A minibinder for a bacterial DUF309 protein

A tryptophan, presenting its broad ring from a helix near a histidine and a pair of alanines, marked the site on this target, a bacterial DUF309 domain-containing protein. An 88-residue minibinder was altered against it in steps, each compared with the baseline, the best design up to that point. All structures and rankings were computed, and none was confirmed by experiment.

Target sequence: MRPTTKPKSGPSAPFSEKSSSRYRLRPAPPHAAQLTPKLSEQDRADLAHGVALFNAGKFWESHEAWEQIWQRHDEPWRFFVQGLIQVAAAHHQIKRGIRHGAIKHLKNALVKLDVAPPDFAGLALGAFRDYLHALLERIENDESERWVEQELQPLGWAAEHEHKKAL

Starting binder: MANLRRARRVLRRIAGSPGATPENLEYLLRAIENYLENAETEDEDEAYDILEEAFDEFEDESELYRAFLEKEELREIARGVRRELRRR

Computed backbone of the complex, before any changes:
Amino acid sequence: MRPTTKPKSGPSAPFSEKSSSRYRLRPAPPHAAQLTPKLSEQDRADLAHGVALFNAGKFWESHEAWEQIWQRHDEPWRFFVQGLIQVAAAHHQIKRGIRHGAIKHLKNALVKLDVAPPDFAGLALGAFRDYLHALLERIENDESERWVEQELQPLGWAAEHEHKKAL
Amino acid sequence: MANLRRARRVLRRIAGSPGATPENLEYLLRAIENYLENAETEDEDEAYDILEEAFDEFEDESELYRAFLEKEELREIARGVRRELRRR
């Protein structure tokens, strides 16, 4: 017979005694905001592919596209791409209803994305991270079961954002 | 049909990490088992938080994949971690 419920963690469970921060945040490299990465044709394709997947709600597929960029580069490009991947992770966790995961990945993503210019890599990053900050605040302030009911915003391109602004 | 290619990639990165000490591997194994036991229950969120913390010991490469693992992938990783612990 297999138990349908499991006992609570006992005294030997290490989880309740771990003292390290649950939300480990890495500092940005000192000059991340000052570098403009040169985008190869493949970097542009992988970035665009990940953006399209992300905007289609295929969050875990988007991270595989962006991981290709990460593998080819060193800091600070790696730091930024890790931020994008953690955006995808946070949105994935929202869709799965995992609140701690959504919060952790949003915080880590924002540490990485906040140091970049608002049009970094051709993205409408300024508007997007305003959305991410508001999203994090809403989730942190909502302890109800309805916290998953979030209006999610796409990641846009700076050229498209400029066009909409001019209209 | 489960695709375990990602789980095997994750396991290789864990095994090759400077953080792959017996203590960290045992903690990760226990965190995975705890998460699998609590998935889709009221305790899933806390179990996931513990799982994320356990993956943090394996440095920055774990940030790329841990949120994206499915249950069967986690089972495969746990089997691999168990094998690594037996070799130590």

The tryptophan was the target's W60. The binder met it with a loop carrying L64, A67 and F68, while the binder's third helix lay along the target from Q93 to H105.

The first step combined E37K and E52R, and the design ranked far lower. Binder E37, in the second helix, had no lasting contact, but E52, in the third, had rested against the target's K104 and hydrogen-bonded to its H105. An arginine there would set positive charge beside a lysine, a plausible cause, although the variant could not be placed reliably on the target.

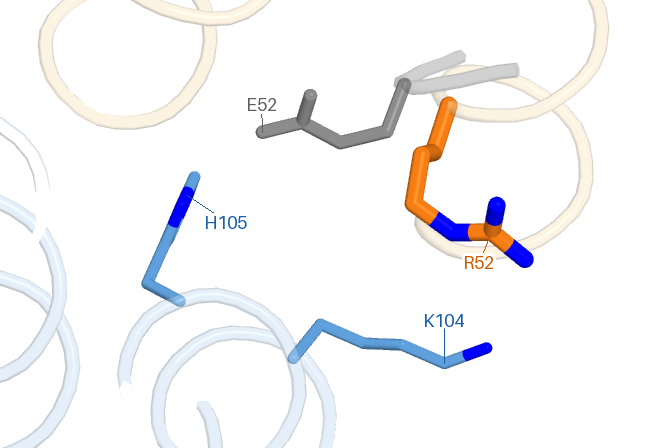
E52R beside target K104 and H105, with the old side chain gray, the new one orange and the target's residues blue. Each close-up shows one of several predicted models, with close polar atoms joined by dashes; only those that persist from model to model count as bonds in the text.

With Y48F, E57A and L64K, the binder ranked far below the baseline and had no dependable binding mode. Its Y48, in the third helix, had hydrogen-bonded to target Q93 while covering I98 and G101, and phenylalanine lacks the hydroxyl for such a bond. Binder L64 had lain against target E67, W70 and I85, whereas E57 only grazed R24. The loss could not be assigned to any one change.

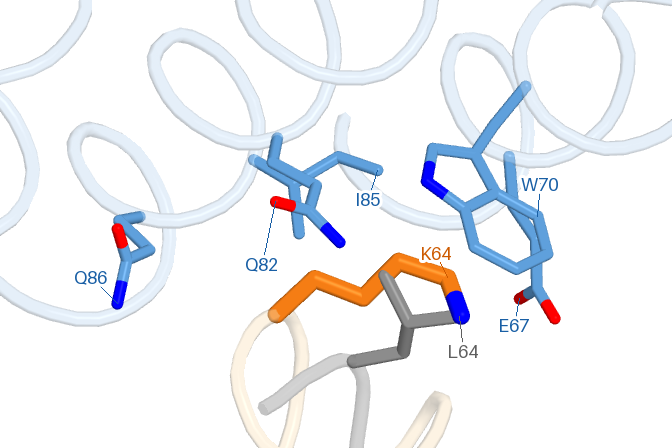
L64K with target E67, W70, Q82, I85 and Q86.

Next came E53L and E63P, which ranked much lower. Binder E53, in the third helix, had touched target K18, and E63, in the loop, had formed a salt bridge with target K112. Both changes removed an acid near a lysine, and proline may also have constrained the loop, but the predicted complex was too uncertain to tell.

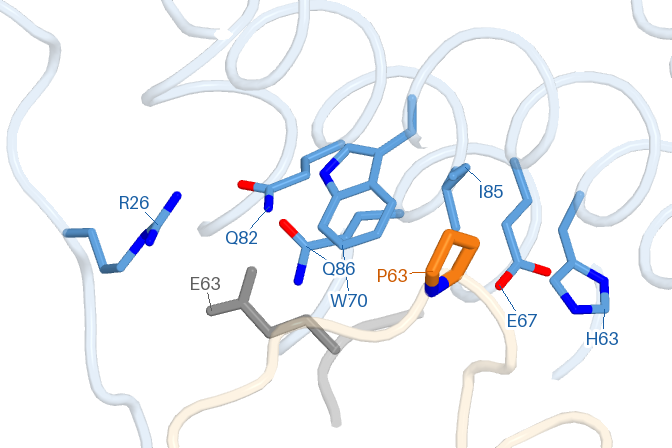
E63P, overlaid on the earlier design's pose, with target residues including R26, H63, E67 and W70.

R30A, L64F and F68H together also ranked far lower, leaving the binder's position unresolved. Its F68 had filled a pocket lined by target W60, H63, A88, A89 and H92, and a smaller, more polar histidine probably suited those rings and methyl groups poorly. The same step, however, put a rigid ring at binder position 64 and removed the side chain by which R30, in the second helix, touched target F15.

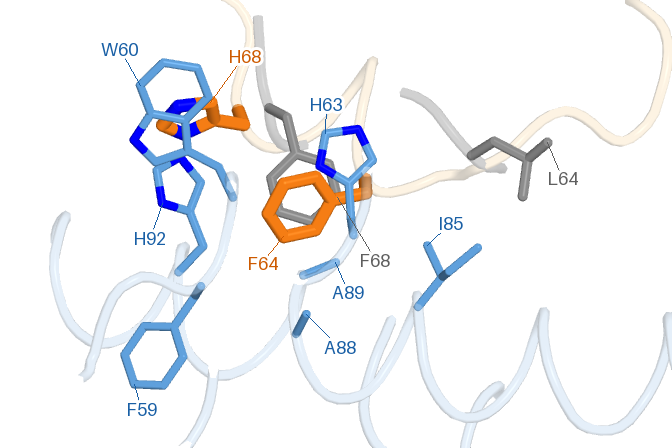
L64F and F68H, overlaid on the earlier design's pose, with target residues including W60, H63, I85 and H92.

The pair E57D and A67L brought a steep fall in rank. The first change shortened a peripheral acid. The second enlarged a binder alanine that had nestled against target A89, Q93 and H105, with its backbone hydrogen-bonded to R96. Leucine may not have fitted there, though no trustworthy structure emerged to show it.

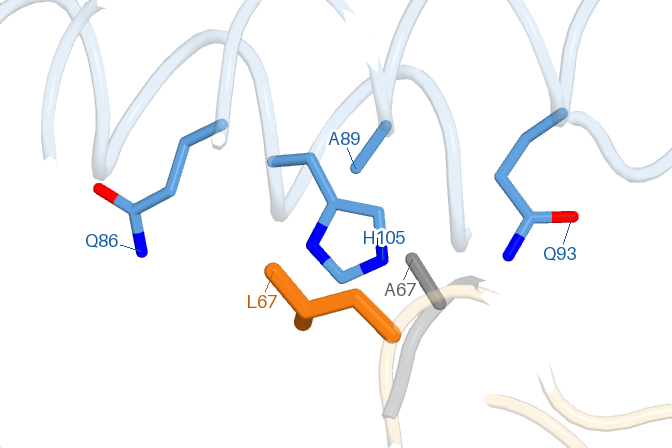
A67L with target Q86, A89, Q93 and H105.

A step making E37Q and R66K ranked lower. Binder position 37 stayed clear of the target, and K66 in the loop, like the arginine before it, sat near the like charge of target K104. The binder shifted on the site, but these contacts did not explain the decline.

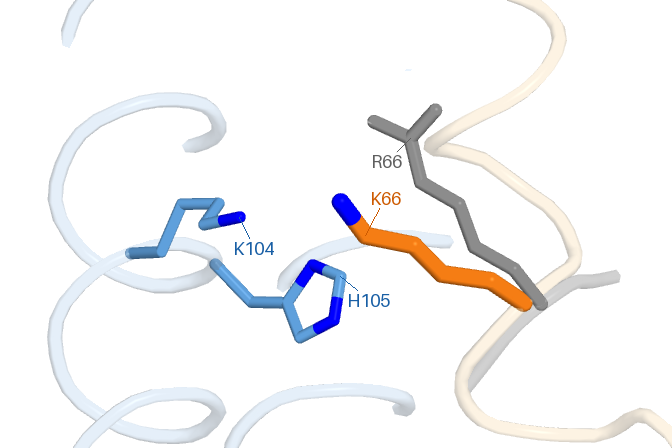
R66K near target K104 and H105.

When N34D was paired with A67I, the design ranked far lower and could not be positioned with confidence. Binder N34, in the second helix, had made no regular contact, so suspicion fell on the branched isoleucine. Both enlargements of A67 had now accompanied large losses, suggesting little room beside target A89 and Q93, although neither was tested alone.

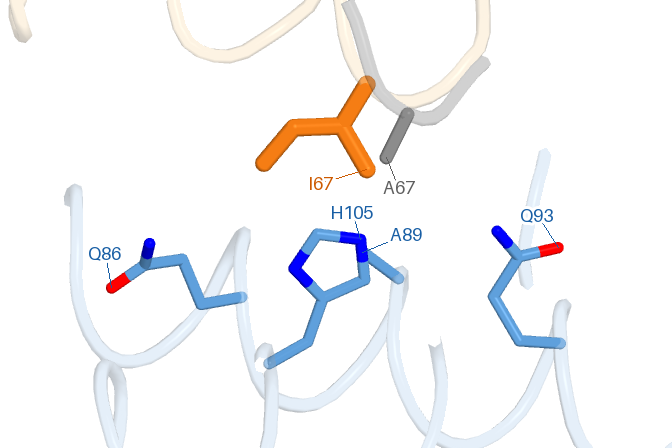
A67I with target Q86, A89, Q93 and H105.

Y48W with F68N ranked far beneath the baseline. At binder position 48, a bulkier ring without a hydroxyl replaced the partner of target Q93. At position 68, a small polar amide took over the pocket beside target W60. Either could account for the lack of a well-defined complex.

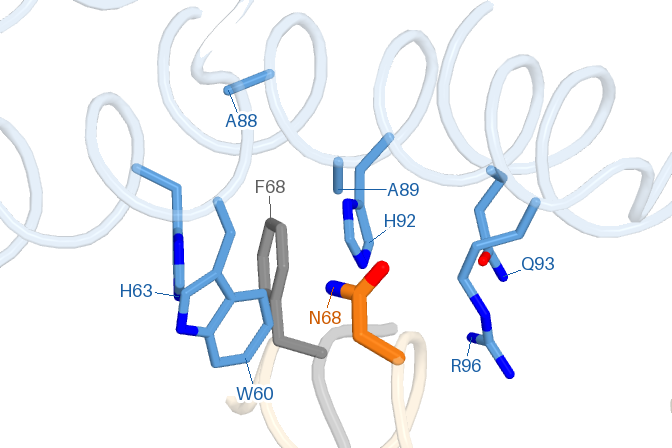
F68N with target residues including W60, H63, A88, A89 and H92.

The changes E37F, Y48N and E52S likewise ranked much lower, with no settled placement. Binder position 37 had been outside the interface, but the other two changes shortened side chains that had reached target Q93 and H105. Asparagine and serine can form hydrogen bonds, yet they probably could neither span those distances nor cover target I98, G101 and K104.

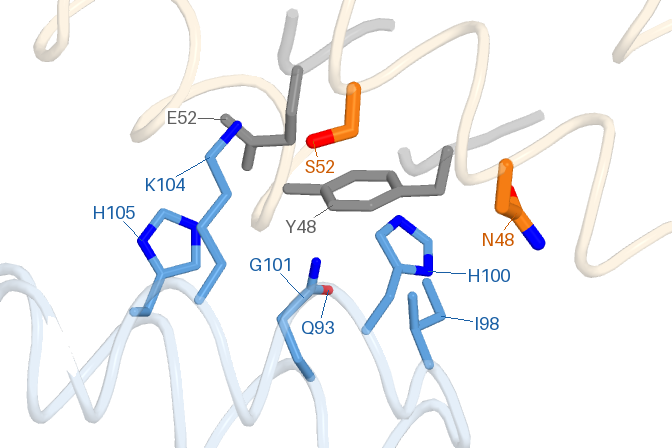
Y48N and E52S with target Q93, I98, H100, G101, K104 and H105.

R6Y and Y27W gave a design that ranked lower. In the binder's first helix, Y6 touched target H63 as well as the W60 that arginine had met. In the second helix, W27 lay against target F15 and K18, where tyrosine had covered P14 and F15. The binder moved, and its N24 and E57 also reached target K18. These added contacts did not translate into stronger predicted binding.

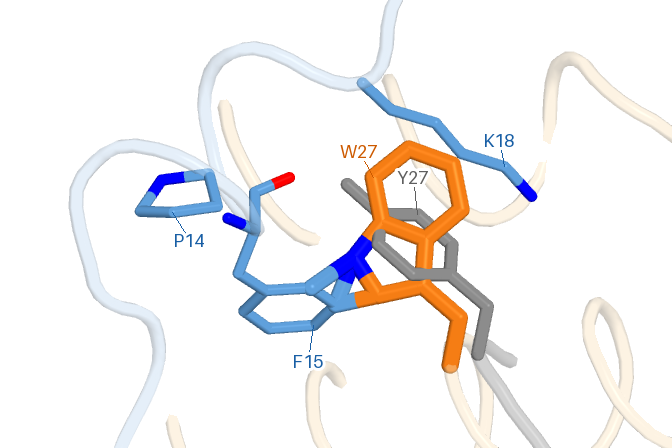
Y27W with target P14, F15 and K18.

After Y27N, D49Y and F68L, the ranking was again lower. Binder N27 no longer met the target, and Y49, in the third helix, kept contact with target H100 but gave up the salt bridge to R22. Binder L68 stayed in the pocket, with a backbone hydrogen bond to target W60, but missed A88, suggesting a less complete hydrophobic fit. As the binder shifted, its D60 lost a salt bridge to target R26 and its E61 gained one to R78.

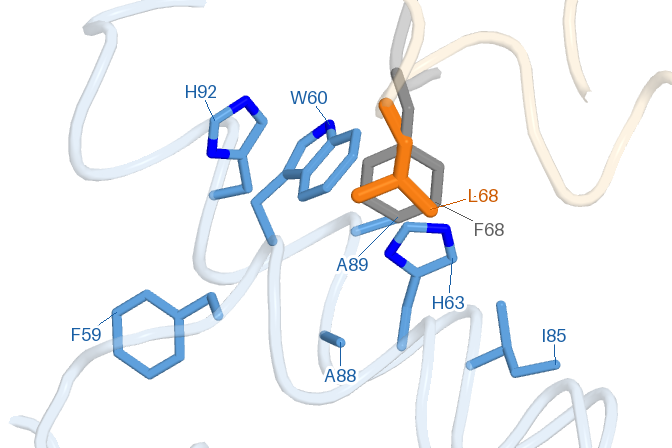
F68L with target residues including W60, H63, A88, A89 and H92.

E46Y and D49F left the rank about level, and the baseline was retained. Binder E46, in the third helix, had only brushed target H100, whereas Y46 hydrogen-bonded to the backbone of target S12. Binder F49 still lay against H100, but the salt bridges to target R22 and R26 disappeared. Those bridges were apparently dispensable, or else offset by the new bond.

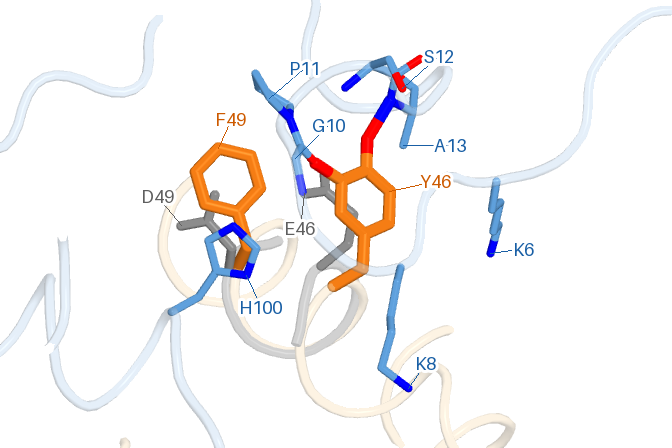
E46Y and D49F with target residues including P11, S12, A13 and H100.

The step combining R13A, Y27F and E37D ranked higher and became the baseline. Binder R13, in the first helix, had just skimmed target Q71, and Y27 had rested on target P14 and F15. None of the three new residues made a persistent contact, and the binder settled differently. The gain may have come from that repositioning, but no direct contact explained it.

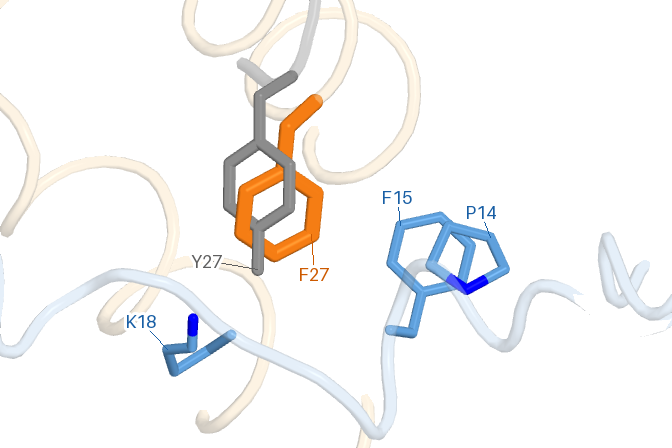
Y27F with target P14, F15 and K18.

On this background, E53Y, L64G and F68T ranked far lower and yielded no credible complex. Binder E53 had by now drawn away from the target, but L64 covered target W70 and I85, and F68 filled the pocket at W60. Glycine and threonine would strip much of the loop's nonpolar surface, the likeliest reason for the loss.

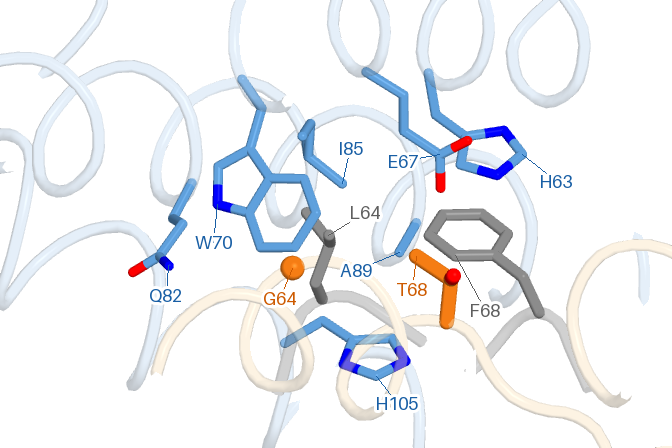
F68T and L64G with target residues including H63, W70, I85 and A89.

F27L with L64R ranked higher, and both changes were carried forward. Binder position 27 remained off the interface. In an adjusted pose, R64 kept the leucine's contacts with target W70 and I85, added Q82, and formed a salt bridge with target E67. Arginine plausibly suited this mixed surface by laying its long chain on the nonpolar part and offering its charge to the acid, though it was not tested alone. Lysine here had accompanied a large loss, but in a design that also carried Y48F and E57A.

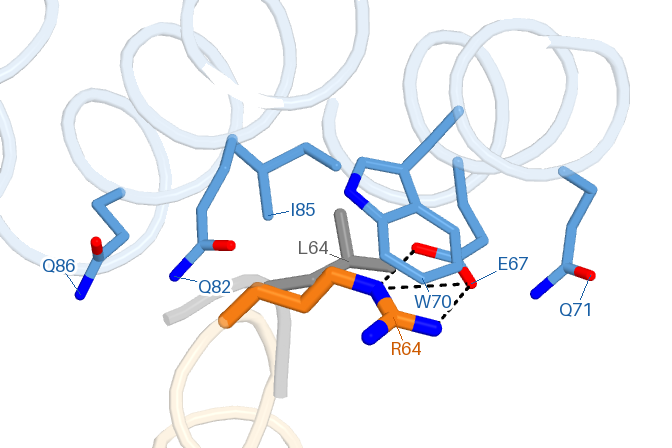
L64R with target E67, W70, Q71, Q82, I85 and Q86.

This design was the best overall. It differed from the start by R13A, Y27L, E37D and L64R, ranked far higher, and had a confidently predicted interface.

Final binder: MANLRRARRVLRAIAGSPGATPENLELLLRAIENYLDNAETEDEDEAYDILEEAFDEFEDESERYRAFLEKEELREIARGVRRELRRR

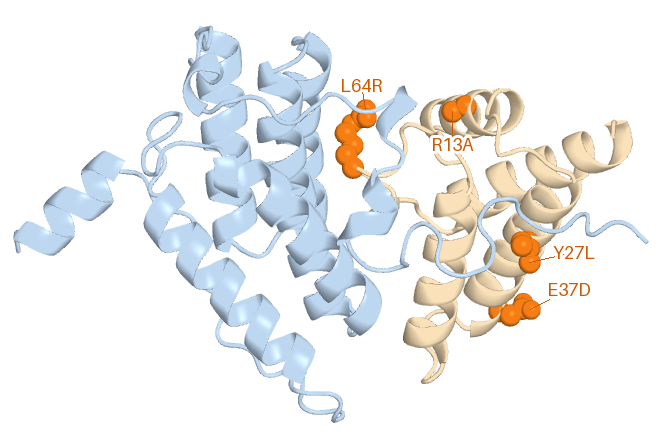
The final complex, with the target pale blue, the binder pale orange and the side chains that differ from the start as orange spheres.

The predictions favored a binder anchored by its loop and third helix, with the caution that changes were always tested in groups. In the loop, they favored phenylalanine at 68 for the pocket of target W60, H63, A88, A89 and H92, a small alanine at 67 against target A89 and Q93, and arginine at 64 to cover target W70 and I85 while pairing with E67. In the helix, they favored tyrosine at 48 for hydrogen bonds to target Q93 and H105, and glutamate at 52 for K104 and H105.

Acids left unchanged completed the modelled interface, with binder E44 pairing with target R96, D45 hydrogen-bonding to R99 and H100, D56 pairing with K104, and E63 with R26. Contact with target P14 and F15 appeared unnecessary. The changes to avoid, on these predictions, were smaller or polar residues at binder position 68, bulk at 67, glycine at 64, proline at 63, and replacement of the tyrosine at 48 or the acid at 52.